Student: The target is ferredoxin from Anaerolineaceae: MEGTLYQITERCTGCGVCRLWCPVKAIRGHKKSRHVILSSCISCGVCGRVCGFAAIIDDRGSLATRIAMRDWFKPAWDYGLCNGCGKCAEVCPAKCIEMVLTSEGTATHPFLSRPAMCIGCQFCKNCCEKMAIQSS

The starting nanobody is: EVQLVESGGGLVQPGGSLRLSCTASGMDLEDYPIGWYRQAPGNQRELAATISLFDNTDYADSVKGRFTISRDKNTVYLQMNSLKPEDTAVYYCHLMYLDEDGNRYDYWGQGTQVTVSS

Folding the sequences together gives this model.
Amino acid sequence: MEGTLYQITERCTGCGVCRLWCPVKAIRGHKKSRHVILSSCISCGVCGRVCGFAAIIDDRGSLATRIAMRDWFKPAWDYGLCNGCGKCAEVCPAKCIEMVLTSEGTATHPFLSRPAMCIGCQFCKNCCEKMAIQSS
Amino acid sequence: EVQLVESGGGLVQPGGSLRLSCTASGMDLEDYPIGWYRQAPGNQRELAATISLFDNTDYADSVKGRFTISRDKNTVYLQMNSLKPEDTAVYYCHLMYLDEDGNRYDYWGQGTQVTVSS
């Protein structure tokens, strides 16, 4: 089902934090003015996780809840289950997952190379057919 | 303590170019959203350009097409082309830091003067 877009409500103060954290530049606005979310939104949820004013309605029509960044999902791999397919790196909107050589040097596996860029969206976990990805 | 240092300002003729630089002590600039703001005498400080940690850029309408924000690991740049007298201002580097608990911190440099006059 295509859902509704994420929406910014009148509670928005125009602080711009959500716009700066959006990996796809789907948020527009000026300082002190209500921001808007454009149709390029990928429903990653980061704007809701960072909003200190409870101004974000998610794509199911529910108020998004701010979450402390230490509690955001970050991927950790079970390399015994991982087959090295690389889909998690391809789907990552923040491009913070790289395929790197294993310690044996014979194959590649995914690695969270820039954890500060991870936005907690879980797209990597949700695409993994081997169910090799869990929260670290 | 985070300290931002701007450089590259100066006096330039209309139509000229300048490149501003911003560096920080105590942190790498590539991990944070960075902005260039400017303030002309008698005006409010206004945003000129921003770059997110995903390298998404945004510009004020008054500078779009003439200014380019970019960065490497340690330095954020503002390339200013086709400068006009209206661009005369003190330019400030700005870093926004959001901590793990959601507290917002804003850091500003001391500013660098850009003067565009014949």

Tutor: Every structure and outcome here is computed by a predictive model, with no binding measured.

Student: Numbering each chain sequentially, the first round makes F54L, L98T and R104Y in the binder. Is this variant predicted to bind more tightly than the starting design?

Tutor: No, far less tightly. Originally, F54 in CDR2 rests against the target's W21, C22, P23, A94, M117 and I119. In CDR3, L98 meets target V50 and M69, and R104 hydrogen-bonds to the C15 backbone. The variant has no reliable placement, so its contacts are unknown.

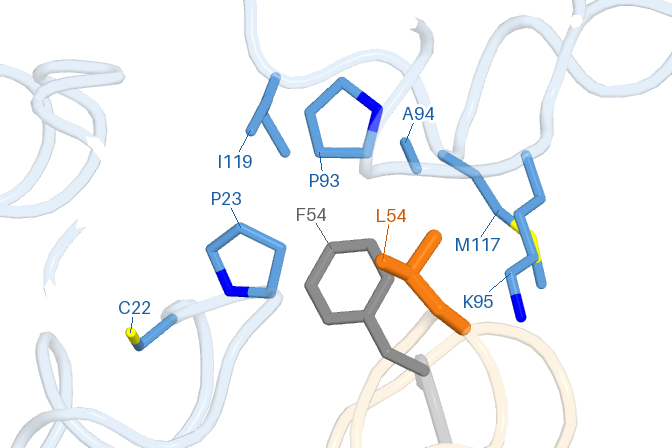
F54L near target P23, A94 and M117, with the old side chain gray, the new one orange and target residues blue. In every panel, a dashed line is a polar contact in that particular model; the description keeps to bonds found in a majority of the models.

Student: If we introduce N56E and L98I, should we expect improvement?

Tutor: No, expect a steep decline. Binder N56 donates hydrogen bonds to the backbone of target C22 and P23, which glutamate cannot do. That may contribute, but L98 changes too, and the model cannot settle on a pose.

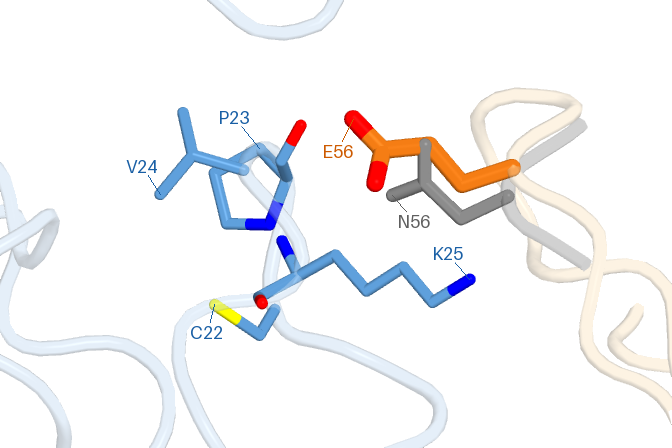
N56E beside target C22, P23, V24 and K25.

Student: True or false: the variant with F54I and E100W is predicted to bind less tightly.

Tutor: True, much less. Besides losing the F54 ring, it puts a bulky side chain where CDR3's E100 pairs backbone to backbone with target M69 and lies against R70. The docking is too uncertain to blame either mutation.

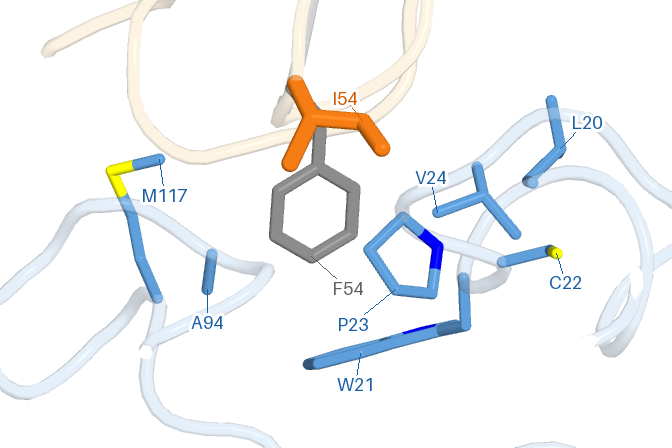
F54I overlaid on the earlier pose, near target W21, P23 and M117.

Student: Predict the consequence of S52N and L53F for target engagement.

Tutor: Probably weaker engagement. Binder S52 only grazes target L20, whereas N52 hydrogen-bonds to the L20 and C22 backbone. But F53 keeps only W21, where leucine also reaches M117, and binder E30 and E100 lose bonds to target R114 and R70. The losses seem to outweigh the gain.

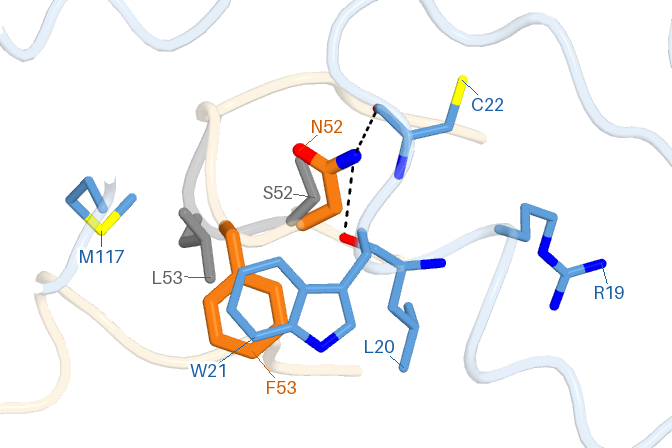
S52N and L53F near target L20, W21, C22 and M117.

Student: Might the variant with L53P and G102T be expected to bind more poorly?

Tutor: No, it should bind better, and it becomes the best design so far. G102 in CDR3 hardly reaches target R66. Threonine keeps company with V50 and M69, hydrogen-bonds to the I67 and M69 backbone, and bonds to R66 through its own backbone. Its methyl and hydroxyl plausibly suit this mix of nonpolar surface and exposed main chain. P53 makes lighter contact than leucine, though proline may stiffen CDR2, so the credit stays shared.

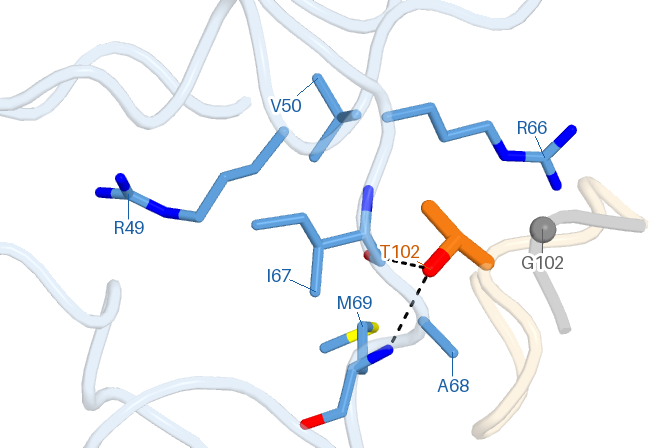
G102T among target V50, R66, I67 and M69.

Student: If S52K and F54Y are added to that, are they worth keeping?

Tutor: No, predicted binding falls sharply, with no dependable pose. Lysine brings length and charge near target L20, and tyrosine brings a hydroxyl into the largely nonpolar F54 site. Either could be unwelcome.

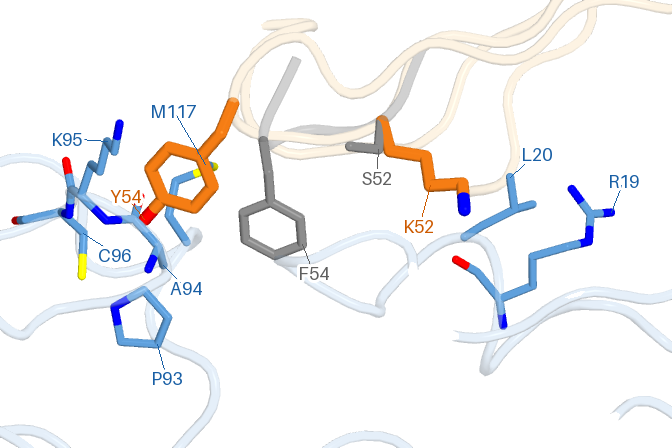
S52K and F54Y overlaid on the earlier pose, near target R19, L20, A94 and M117.

Student: With F54L, M96W and D101E, is binding predicted to be tighter than for the best design so far?

Tutor: No, far weaker, and the binder shifts. L54 loses target W21 and C22. W96 keeps methionine's contacts with V17 and L20 and bonds to the C15 backbone, but loses W21. E101 gives up aspartate's salt bridge to R70, and binder E30 lets go of R114.

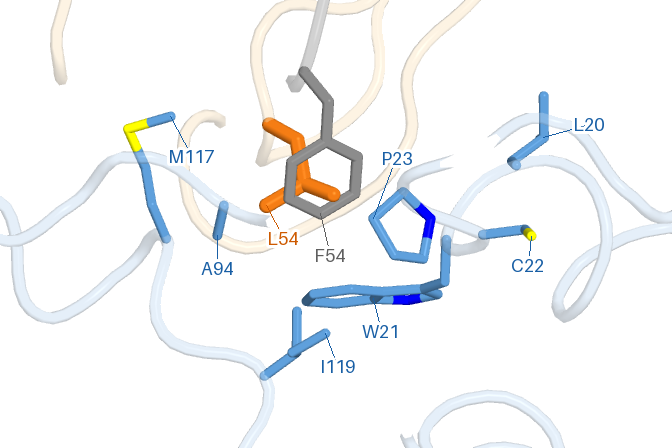
F54L among target W21, C22, P23, A94 and M117.

Student: Should we expect F54Y with D99E to improve the binder?

Tutor: No, expect a large decline. Binder D99 only brushes target M69, so suspicion falls more on the well-embedded position 54. Without a trustworthy pose, that remains an inference.

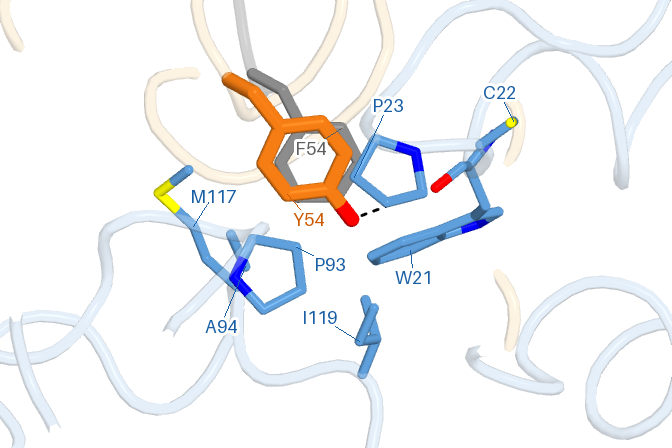
F54Y near target W21, P23, A94 and I119.

Student: True or false: P53A, N56V and N103L together weaken predicted binding.

Tutor: True, greatly. Valine and leucine cannot form the side-chain hydrogen bonds that N56 makes to the target backbone and N103 makes to target R66, and alanine lacks proline's rigidity. No clear pose emerges to show which matters.

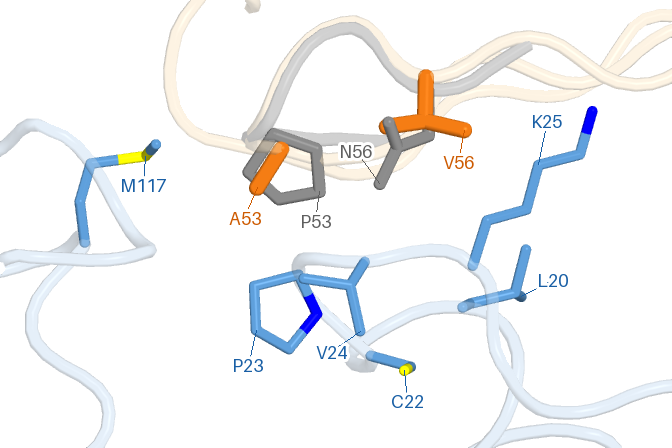
P53A and N56V overlaid on the earlier pose, near target L20, P23, K25 and M117.

Student: What do you predict for N56Q with N103L?

Tutor: Probably much weaker engagement. The longer Q56 retains target K25 and the bond to P23, but loses the bond to C22. L103 merely skims R66, where asparagine forms a hydrogen bond. These modest changes don't fully explain so large a drop.

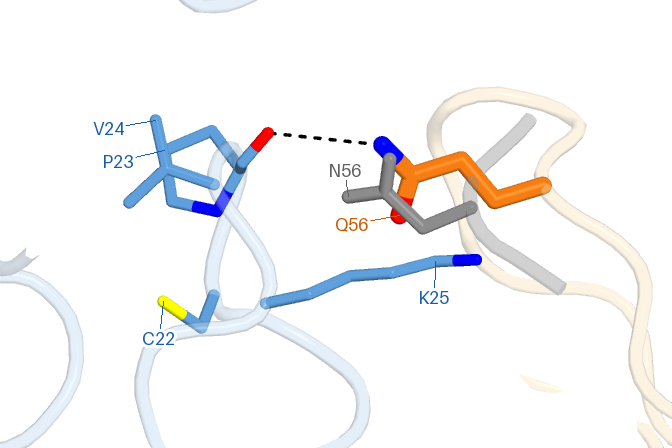
N56Q beside target C22, P23, V24 and K25.

Student: Might T102V with R104E be expected to bind more poorly?

Tutor: Yes, poorer binding is expected, and the pose moves. Valine resembles threonine without the hydroxyl, and V102 loses the target's R66, I67, M69 and V50, just grazing R70. E104 loses arginine's bond to the C15 backbone and its contact with V17. Both mutations remove hydrogen-bond donors, which may loosen CDR3.

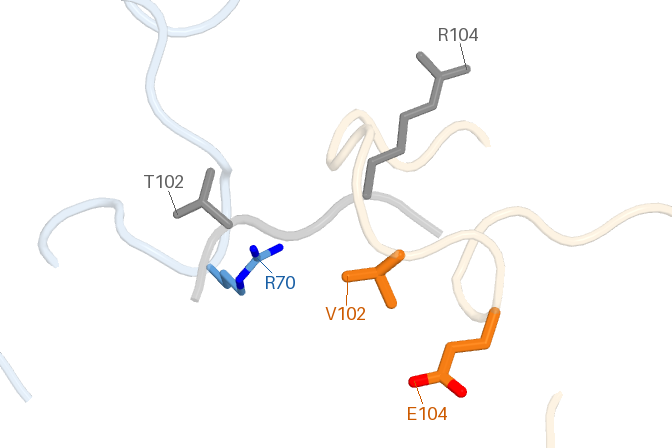
T102V and R104E with target R70, the old binder overlaid on the new pose.

Student: Would N56F and D58E be worth keeping?

Tutor: Yes, predicted binding improves, making this the best design so far. F56 gives up asparagine's backbone bonds and lies against target P23, V24 and K25. A broad ring may cover proline, valine and lysine's hydrocarbon stem well enough to compensate. E58 preserves aspartate's salt bridge to R19, while binder E30 loses its own to R114. Neither mutation is tested alone.

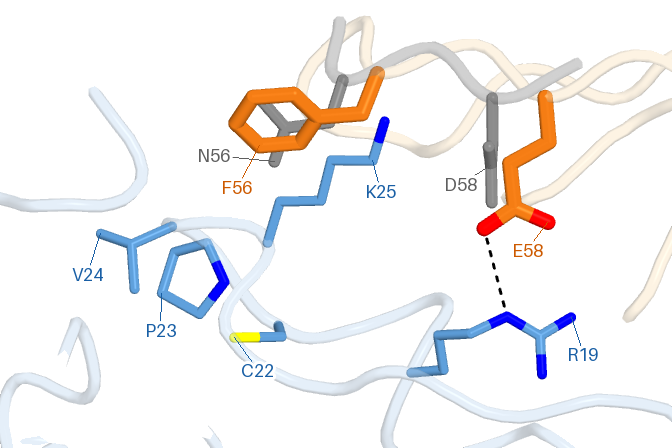
N56F and D58E near target R19, P23, V24 and K25.

Student: From there, are E30N, F54L and D99Y predicted to tighten binding?

Tutor: No, they loosen it greatly, and the placement is unresolved. E30 in CDR1 bonds to target R114 through its backbone, which asparagine could also do, and D99 is peripheral. Losing the F54 ring is a plausible cause, though unproven.

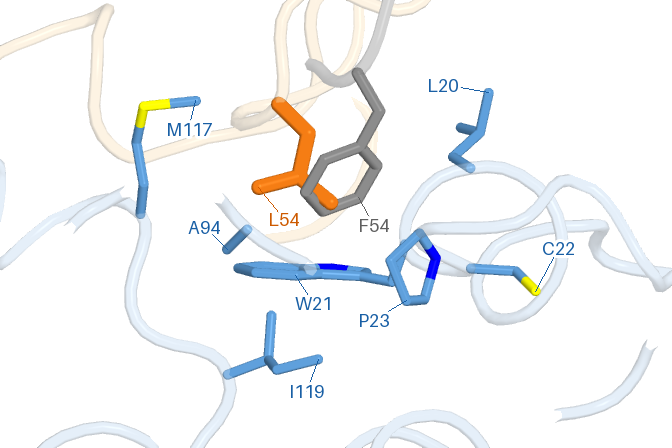
F54L near target W21, P23, A94 and M117.

Student: If we introduce D31Y and D101Y, should we expect improvement?

Tutor: No, expect a major decline. Y31 still touches target A116 and M117 but loses aspartate's salt bridge to R114. Y101 loses the bridge to R70 and the backbone bond to R66, leaving only a faint touch on R70. Binder E30 and T57 also lose their backbone bonds to R114 and K25.

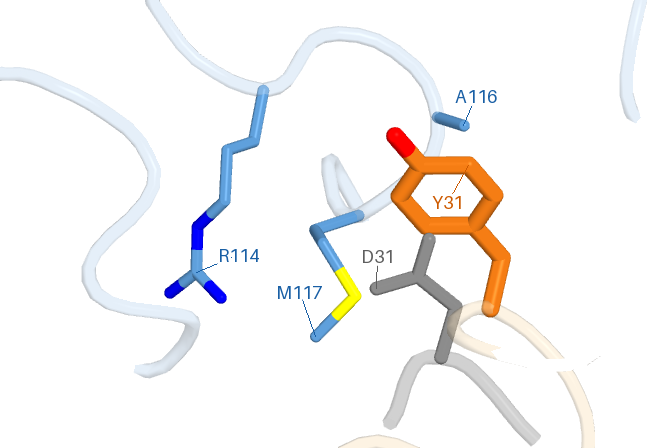
D31Y beside target R114, A116 and M117.

Student: True or false: D31N with F54L is predicted to bind less tightly.

Tutor: True, and the binder repositions. Neutral N31 leaves target R114 for M69, while L54 again loses W21 and C22. This fits a need for both the charge and the ring, without separating them.

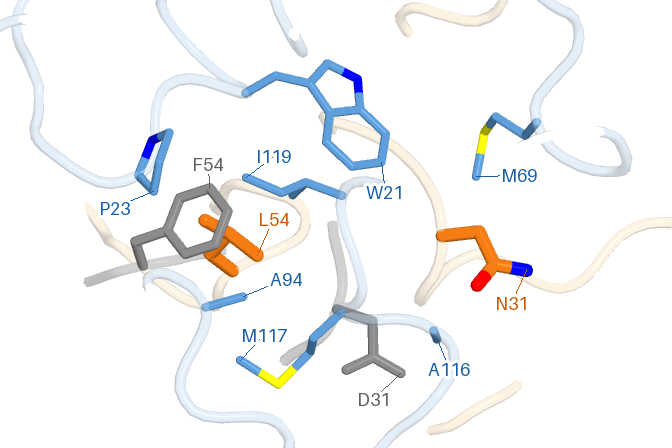
D31N and F54L near target W21, P23, M69 and M117.

Student: Predict the consequence of Y32N, M96L and D101Y.

Tutor: Probably stronger engagement, so all three join the best design so far. Binder position 32 has no lasting target contact before or after. L96 keeps target V17 but loses L20. Y101 trades the salt bridge for a hydrogen bond and close contact with R70, a pairing that suits an aromatic ring and arginine. Since D101Y fares badly alongside D31Y, that earlier drop may stem from losing D31, or tyrosine may need these new partners.

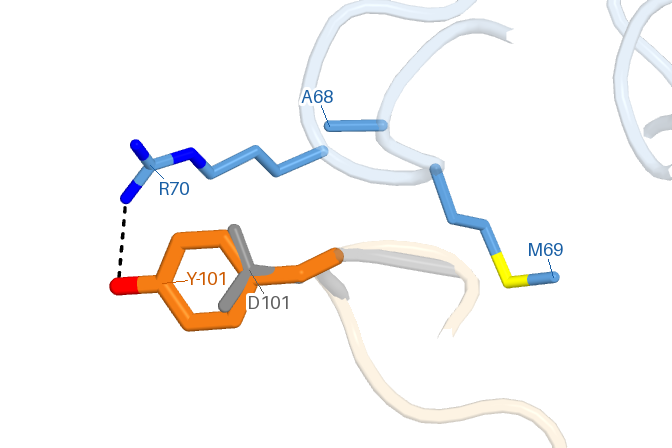
D101Y beside target A68, M69 and R70.

Student: Might F54Y with R104Q be expected to bind more poorly?

Tutor: Yes, much poorer binding is expected. Y54 keeps most of phenylalanine's neighbors and bonds to the target's M117 backbone, but loses I119. Q104 retains V17 but loses the bond to C15, and binder P53 slips off M117. The new hydrogen bond apparently cannot make up for this.

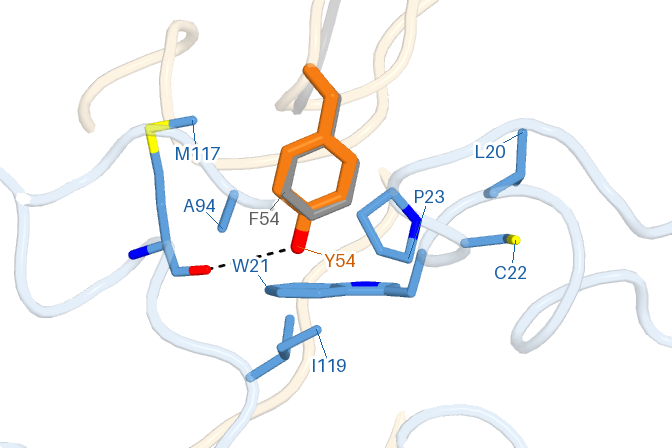
F54Y among target W21, P23, A94, M117 and I119.

Student: Which design comes out best overall?

Tutor: The one carrying Y32N, L53P, N56F, D58E, M96L, D101Y and G102T. It is predicted to bind far better than the start, with a confidently modelled interface.

Its sequence is: EVQLVESGGGLVQPGGSLRLSCTASGMDLEDNPIGWYRQAPGNQRELAATISPFDFTEYADSVKGRFTISRDKNTVYLQMNSLKPEDTAVYYCHLLYLDEYTNRYDYWGQGTQVTVSS

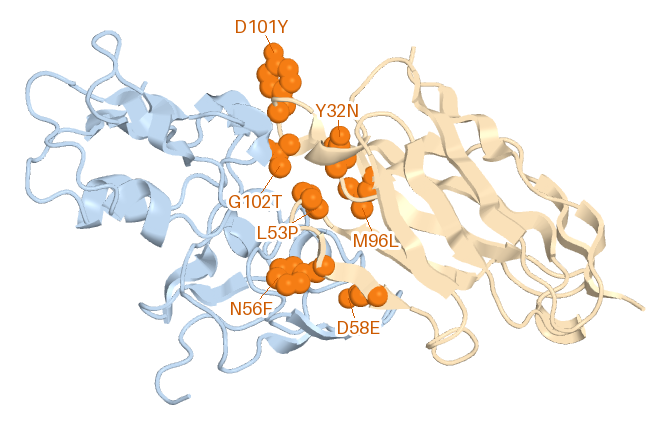
The final complex, with the target pale blue, the binder pale orange and side chains that differ from the start as orange spheres.

Student: What does this target want from a binder?

Tutor: The predictions favor nonpolar contacts in the middle, with acidic residues meeting the target's arginines around them. In CDR2, that means F54 against target W21, P23, A94, M117 and I119, P53 beside W21 and M117, and F56 over P23, V24 and K25. Binder E30 and D31 pair with target R114, and E58 with R19.

In CDR3, they favor leucines at 96 and 98 near target V17, with L98 also reaching W21, V50 and M69. Binder E100 pairs with the backbone of target M69 and R70, and Y101 lies against R70. T102 and R104 supply hydrogen bonds to the target backbone, at I67 and M69 and at C15 respectively.

The predictions disfavor replacing F54, even with leucine, isoleucine or tyrosine, as well as neutralizing D31 or giving up T102 or R104. Every round changes several residues, so these preferences are inferred from combinations, with F54 the most consistently supported.